# Side-chain swaps in a nanobody against a clostridial acetyltransferase

## The starting design

The starting design was a 116-residue nanobody, modelled with its CDR2 loop lying across a largely hydrophobic surface of an acetyltransferase from Clostridia. All structures and binding effects here are model predictions, and experiments might show something different.

Target sequence: MSLVIRKIEENDYKDVEILTREAFWNVYKPGCCEHLVVNNIHKDKKSIEDLELVALYDNKIIGHIVCTKGQVKGVDNETFITFGPLSIMPEFQGNGIGSKLISISLQKATRLGYSAVLITGDDNYYTRFGFEPASKYGIHMEGIPVEDEAPFFMVKVLKEGALDNINGYYVFDDCYNVSDDEVDEFDKEFTPKVKEVREGQLF

Starting nanobody sequence: QVQLQESGGGLVQPGGSLRLSCAASGDISSLKIIGWYRQSPGKQRELVATIVRIIGLQHVYSVKGRFTISRENAKNAWYLQMNSLKPEDTGVYYCHAFTIRREESWGQGTQVTVSS

Computed backbone of the complex, before any changes:
């Protein structure tokens, strides 16, 4: 059966929220929060539509990536972007689908003239896509006031020279700022799932 | 606002261990980033360890492998386990929080002294 990757459509929004909930459920906390993040991105029209992709297998959505704009404090341009969440249905994980979504989105971002992509992520995974520590360019994450040694905060430069003479704190879009109370209320709209305490959950 | 209080500092011999505690109160449900910083004599405050939740990811990071940050959600507390301590680890250790409302909070600090 074939894998299809295409731009998201509004009719996909609910399926993508369900996918995201499945992909993150009980991973970082009992339950998850990422389906509310996706809802906020769509509701508040924060998605860069040309960069938001779904992966389908047998006409079922099994993968999703979304991109938003962020800002380096004091820099007045809108060419810095973040992708996330990236969701793959658990039974389809480990088959390179996430890597394909990332690669296609990065190619599109380059063609559309975006300057750089900033993320938090596992540096062992993201370095293969050309991401490197953002601190190398003097760019640091808001909320970590000392800028050394944050290798999980990474940048990929899309346009040569785009970060020349840029430094400061990067601010992710407010769509990512969700509280546990908001998530608990939103989660009532979904089919009940069992929340589990697991080793390695810190929030 | 979130209020923070450190404990667990003290005098320890080189090679010893200490466990610092940070008790948090107030708007706990808004926590986004938590961590530990230190300020050695004559130096600027520097990051020691952090736990970050953003973009649906959780990252745990420590500047030194001898130091481990952990969190106990039931007690609204996080900890810094410091092993194999060296004289250069001497300083005031601060717990730190940053919220989804972009509000920063610091504790008052706890002294750690590593001396033979």
């Amino acid at each position: 059966m074939s894998l299809v990757i295409r731009k998201i459509e509004e009719n996909d929004y609910k399926d993508v929220e369900i996918l995201t909930r499945e992909a993150f459920w009980n991973v970082y906390k009992p339950g998850c929060c990422e389906h509310l993040v996706v809802n906020n991105i769509h509701k508040d029209k924060k998605s860069i539509e040309d960069l938001e992709l779904v992966a389908l297998y047998d006409n079922k959505i099994i993968g999703h990536i979304v991109c938003t704009k962020g800002q380096v404090k004091g820099v007045d341009n809108e060419t810095f972007i973040t992708f996330g969440p990236l969701s793959i249905m658990p039974e389809f994980q480990g088959n390179g689908i996430g890597s394909k979504l990332i690669s296609i989105s990065l190619q599109k971002a380059t063609r559309l003239g975006y300057s750089a992509v900033l993320i938090t992520g596992d540096d062992n995974y993201y370095t293969r896509f050309g991401f490197e520590p953002a601190s190398k360019y003097g760019i640091h994450m808001e909320g970590i006031p000392v800028e050394d040694e944050a290798p999980f905060f990474m940048v990929k430069v899309l346009k040569e020279g785009a970060l020349d003479n840029i430094n400061g704190y990067y601010v992710f879009d407010d769509c990512y700022n969700v509280s546990d109370d908001e998530v608990d209320e939103f989660d009532k709209e979904f089919t009940p799932k069992v929340k589990e305490v697991r080793e390695g959950q810190l929030f | 606002q979130v209020q923070l209080q450190e404990s667990g500092g003290g005098l320890v011999q080189p090679g010893g261990s200490l466990r610092l505690s940070c008790a948090a109160s107030g708007d706990i449900s808004s926590l986004k980033i938590i961590g530990w910083y230190r300020q050695s004599p004559g130096k600027q405050r520097e990051l020691v360890a952090t736990i970050v939740r953003i973009i649906g990811l959780q990252h745990v990071y420590s500047v030194k492998g001898r130091f481990t940050i952990s969190r106990e959600n039931a007690k609204n507390a996080w900890y810094l386990q410091m092993n194999s301590l060296k004289p250069e680890d001497t300083g005031v250790y601060y717990c730190h929080a940053f919220t989804i409302r972009r509000e920063e909070s610091w504790g008052q600090g706890t002294q750690v002294t590593v001396s033979s």

Numbering runs sequentially along each chain, without an antibody scheme. In CDR2, I54 and I55 rested against the target's T120, F172 and Y176, while I51 and Q58 met its C-terminal end. The target loop from M141 to V146 lay against I33 of CDR1, H96 and F98 of CDR3, and framework residues Y37 and W106. Binder R53 and R102 formed salt bridges with target D180 and E142, respectively.

Each candidate carried one swap and was compared with the best design so far.

## I33S

The CDR1 swap I33S left computed binding about level. Isoleucine had covered target M141, G143 and I144, whereas serine only grazed F203. New hydrogen bonds from binder S29 to target D180 and D181 may have offset the loss. The swap was not kept.

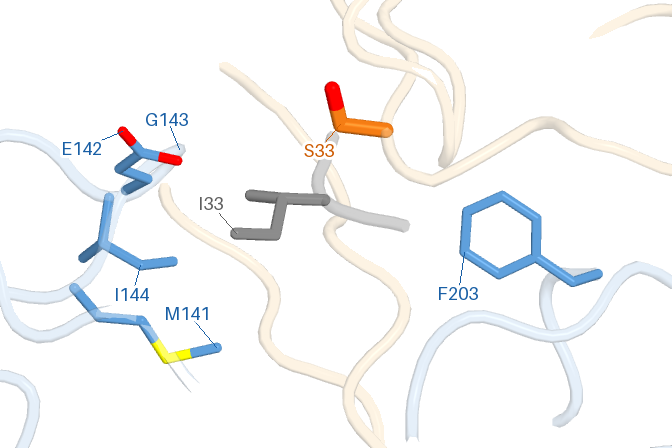
I33S beside target M141 to I144 and F203, with the old side chain gray, the new one orange and target residues blue. Throughout, dashed lines are the polar contacts of just the one model drawn; the text goes by what most predictions agree on, which may be fewer bonds.

## L31R

With L31R, also in CDR1, the candidate scored below the starting design. Leucine had brushed target F203, and arginine found no lasting partner. Binder Q58 also lost its hydrogen bond to the backbone of target G200, suggesting that the long, charged side chain unsettled contacts elsewhere.

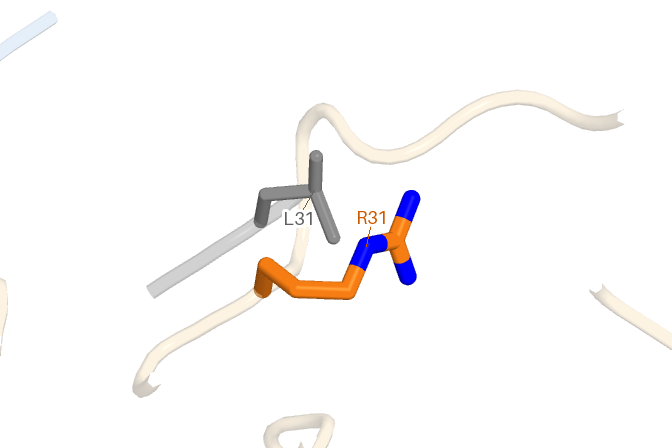
L31R, with no target residue near enough to be drawn.

## L57T

Computed binding went up with L57T in CDR2. Threonine kept leucine's contact with target Y28, although binder R53 lost its salt bridge to D180. No added contact explained the gain, but a smaller side chain may have fitted the loop more easily. This became the best design so far.

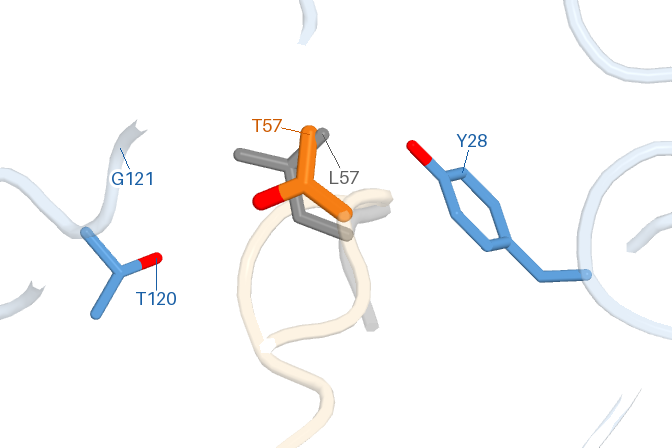
L57T with target Y28, T120 and G121.

## T57G

T57G ranked about the same as its parent. Glycine only skimmed target Y28 and E34, while the bridge from binder R53 to target D180 returned. Close contact with Y28 therefore seemed dispensable at this position. Threonine was retained.

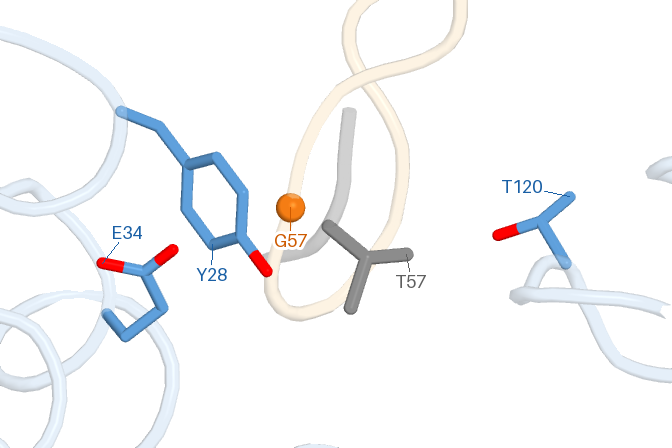
T57G with target Y28, E34 and T120.

## I55L

The CDR2 swap I55L made no clear difference to computed binding and was not adopted. Leucine preserved the contacts with target T82, F172 and Y176, exchanging G84 for I119. This partly aromatic patch appeared to accept either aliphatic shape.

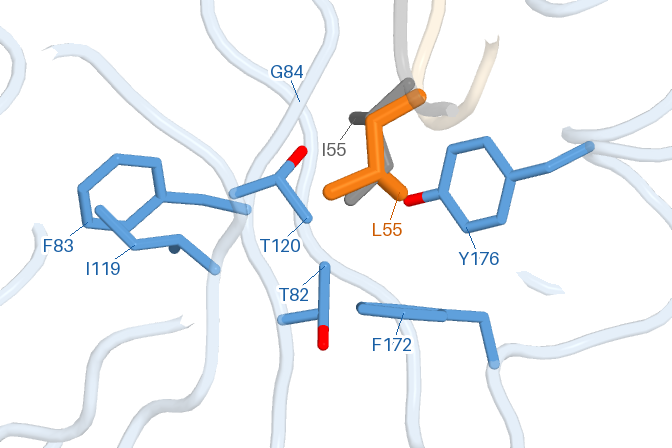
I55L among target T82, G84, I119, F172 and Y176.

## R102Y

The candidate carrying R102Y in CDR3 was expected to be a much weaker binder. Arginine had paired with target E142, despite the like charge of K73 nearby. Tyrosine still touched E142 and hydrogen-bonded to D174 and N177, but could not form the salt bridge. Binder H96 and W106 also let go of target P145, so the charge pair may have helped hold CDR3 against that loop.

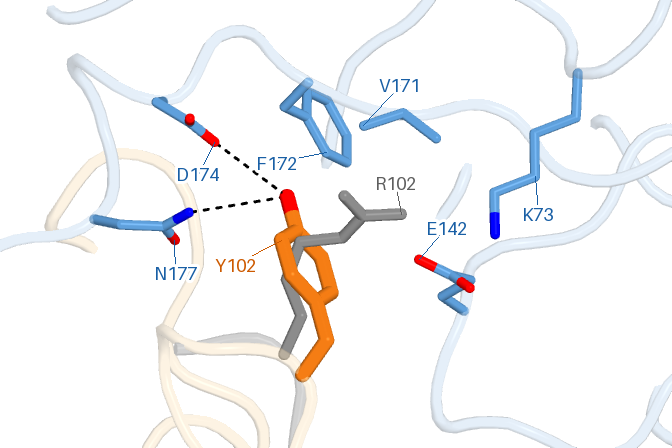
R102Y with target K73, E142, D174 and N177.

## G56V

G56V, in CDR2, scored about level with the best design so far. Glycine had lain at the margins of target F24, Y28 and E34, whereas valine rested on G84. Binder Q58 lost its hydrogen bonds to the target backbone at G200 and L202, perhaps cancelling any benefit. Glycine stayed.

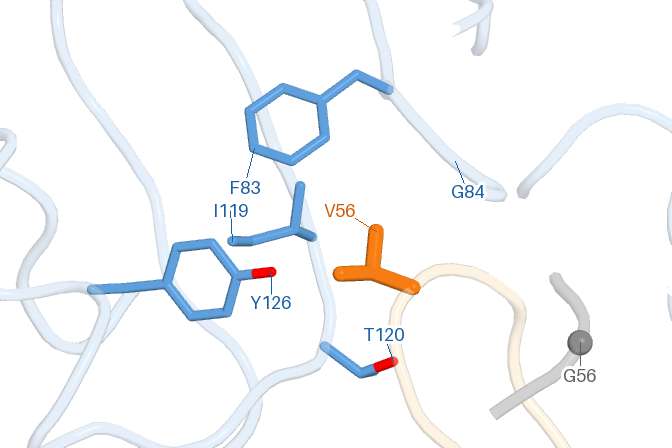
G56V near target G84, I119 and T120, with the old binder superimposed on the new pose.

## K32Y

Computed binding went down with K32Y in CDR1. Lysine had donated a hydrogen bond to target N177, while tyrosine made only glancing contact with E142, N177 and F203. The rigid ring was probably a poor substitute for a flexible, positive side chain beside this acidic region.

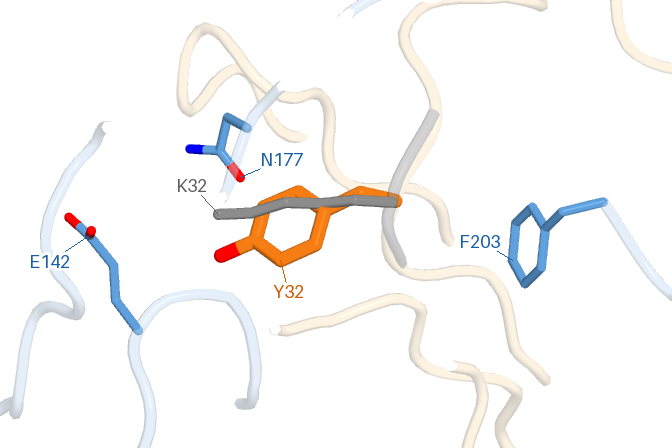
K32Y with target E142, N177 and F203.

## L31I

L31I ranked better and joined L57T in the best design so far. Like leucine, isoleucine hardly reached target F203. The gains lay elsewhere: binder R53 met target Y28, Q58 met F203, and R71 hydrogen-bonded to the F203 backbone. Branching closer to the main chain may have adjusted how CDR1 supported its neighbours.

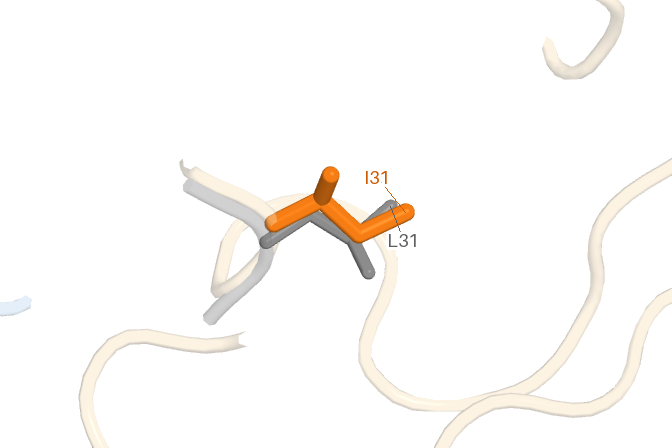
L31I, with no target residue within drawing range.

## H96V

The CDR3 swap H96V scored far below the best design so far. The histidine ring had lain against target P145, and valine made no consistent contact. Binder L47 also lost its backbone hydrogen bond to target D148. Valine was probably too short to support this side of the interface.

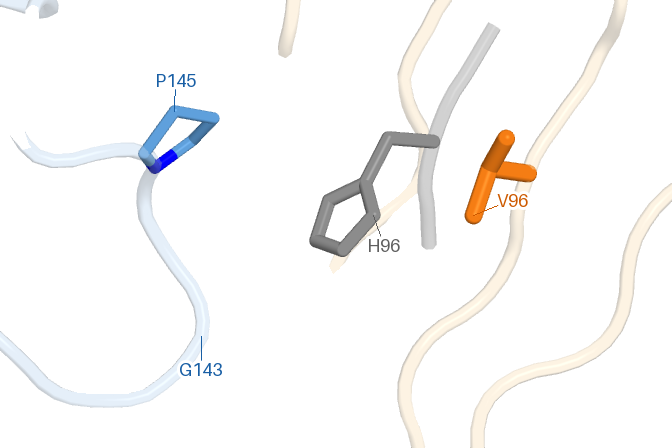
H96V with target G143 and P145.

## I31F

Computed binding fell sharply with I31F. Phenylalanine lost even isoleucine's faint contact with target F203, and binder R53 left target Y28. Taken with the arginine result, this suggested that position 31 acted indirectly and suited a compact aliphatic residue.

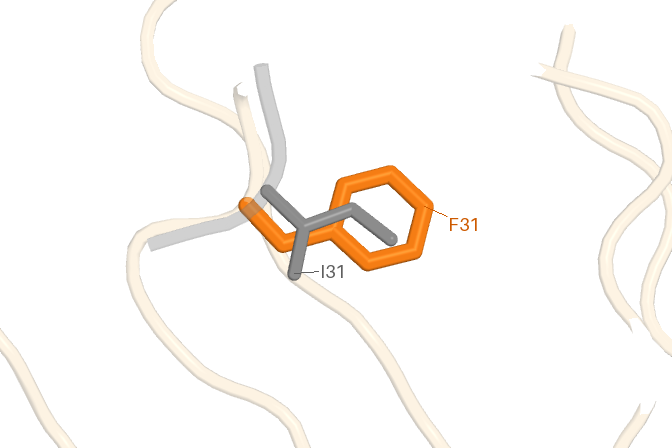
I31F, shown without target residues because none lay close enough.

## I33L

I33L ranked far worse than the best design so far. Isoleucine had by then rested only on target G143, and leucine added M141 and I144. Meanwhile, binder V52 lost target M141 and Y37 lost V146. The tolerated serine had shed those same two contacts, however, so the contacts did not explain the drop.

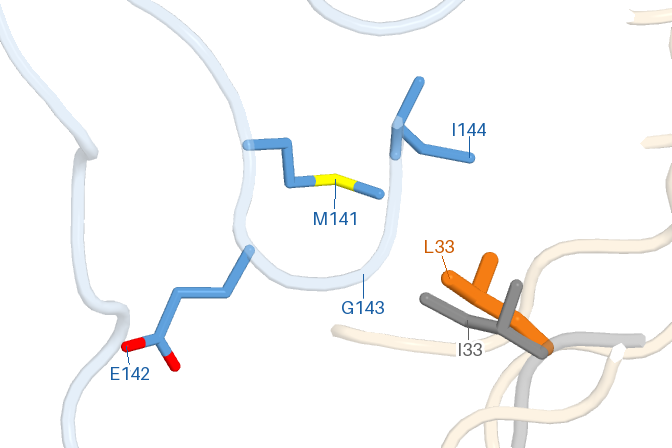
I33L against target M141 to I144.

## T57L

Restoring leucine through T57L gave a candidate expected to be a weaker binder. This time leucine moved from target Y28 to T82, F172 and Y176, with a backbone hydrogen bond to T120. Binder R53 lost both Y28 and a salt bridge to target E34. Leucine had now trailed threonine in two backgrounds, consistent with CDR2 preferring less bulk here.

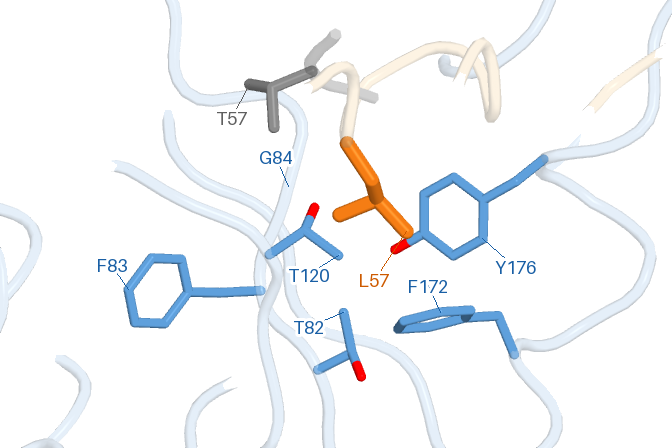
T57L near target T82, T120, F172 and Y176, with the old binder overlaid on the new pose.

## F98M

Computed binding held roughly steady with F98M in CDR3. Phenylalanine had covered target E142 and G143, and methionine kept only G143. A flexible nonpolar side chain apparently sufficed over this glycine, but the swap was not carried forward.

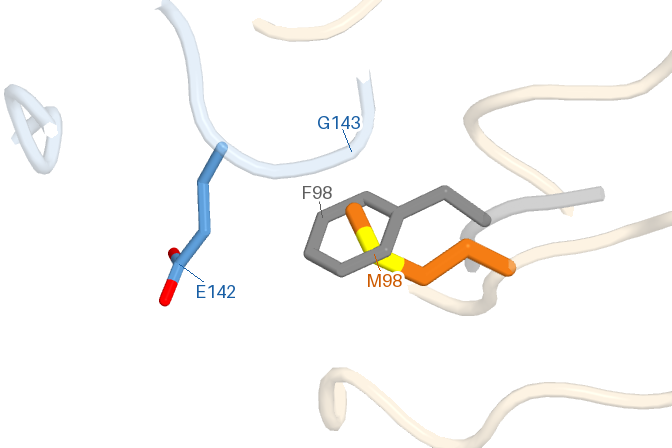
F98M with target E142 and G143.

## V52A

The CDR2 swap V52A scored above its parent and became the best design so far. Alanine kept valine's contact with target F152 and gave up M141. Binder I54 gained target T120 and I55 regained G84, suggesting that trimming the side chain let the loop settle closer.

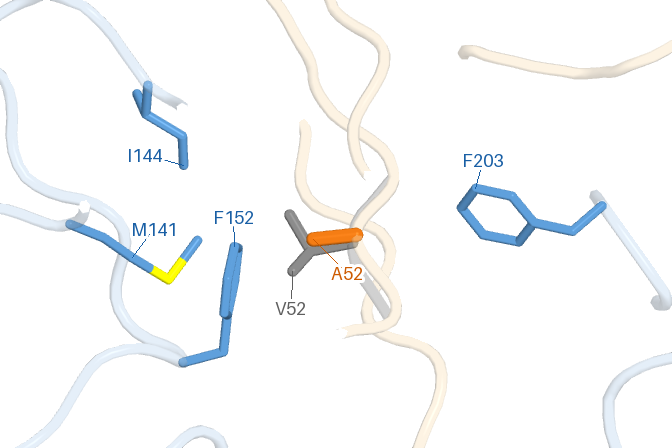
V52A with target M141, I144, F152 and F203.

## G56M

With G56M, computed binding went down steeply. Methionine reached target F24, G84, P85 and Y176, and its backbone hydrogen-bonded to Y28 and E34, far exceeding glycine's light contacts. Yet the nanobody changed position, separating its K32 from target N177 and its Y37 from I144 and P145. Unlike valine, methionine seemed too long to fit without displacing the binder.

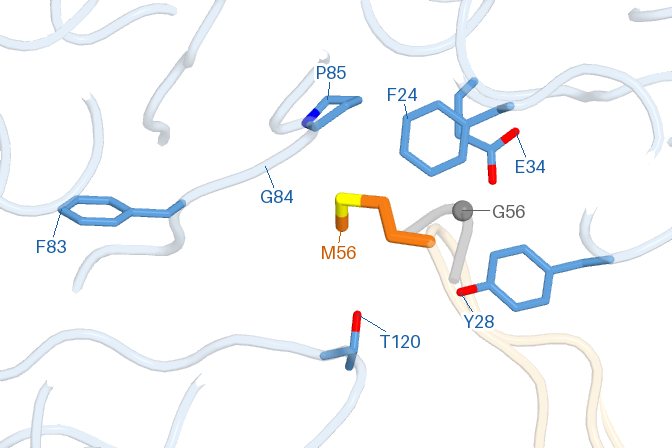
G56M among target F24, Y28, E34, G84 and P85.

## F98Y

F98Y ranked worse than the best design so far. Tyrosine kept target G143 and lost E142, just as the tolerated methionine had. Here, though, the binder also moved, and its Y37 lost target I144, P145 and V146. The added hydroxyl may have been difficult to accommodate against this loop.

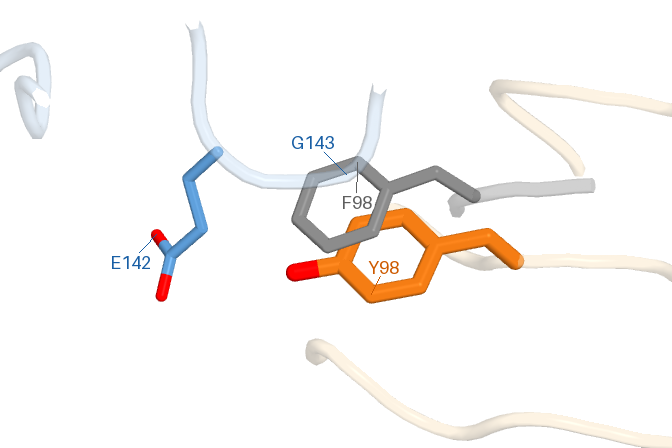
F98Y beside target E142 and G143.

## The final design

The best design overall combined L31I + V52A + L57T. It ranked far better than the start, and its interface was predicted with confidence.

Final nanobody sequence: QVQLQESGGGLVQPGGSLRLSCAASGDISSIKIIGWYRQSPGKQRELVATIARIIGTQHVYSVKGRFTISRENAKNAWYLQMNSLKPEDTGVYYCHAFTIRREESWGQGTQVTVSS

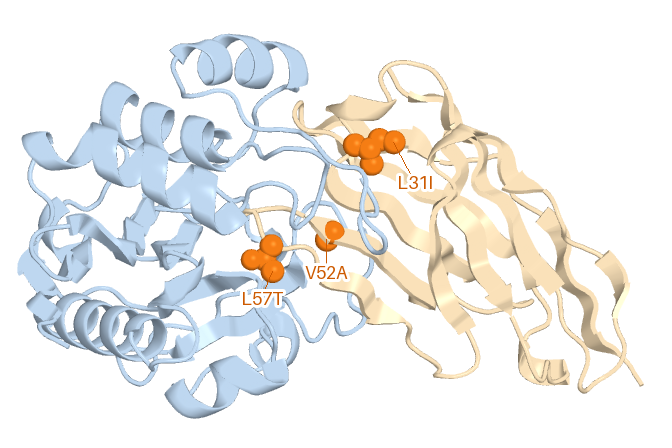
The final complex, with the target pale blue, the binder pale orange and the side chains that differ from the start as orange spheres.

## What the predictions favor

The modelled interface rested largely on CDR2. Aliphatic I54 and I55 covered the target surface around T120, F172 and Y176, with leucine also acceptable at 55. Binder I51, Q58 and R71 held the target's C-terminal end, while H59 and Y61 lay against F152. Most of these positions were never varied. Around them, the predictions favored small residues: alanine at 52, glycine or valine at 56, and threonine or glycine at 57.

Along the target loop from E142 to V146, they favored arginine at binder position 102 to pair with E142, histidine at 96 against P145, and nonpolar phenylalanine or methionine at 98 over G143. In CDR1, they preferred lysine at 32 for target N177 and isoleucine at 31, apparently as indirect support. Position 33 accepted isoleucine or serine.

The predictions argued against arginine or phenylalanine at 31, leucine at 33 or 57, methionine at 56, valine at 96, and tyrosine at 32, 98 or 102. Extra contacts at a swapped residue were a poor guide, since several candidates that gained them lost their hold elsewhere and ranked worse.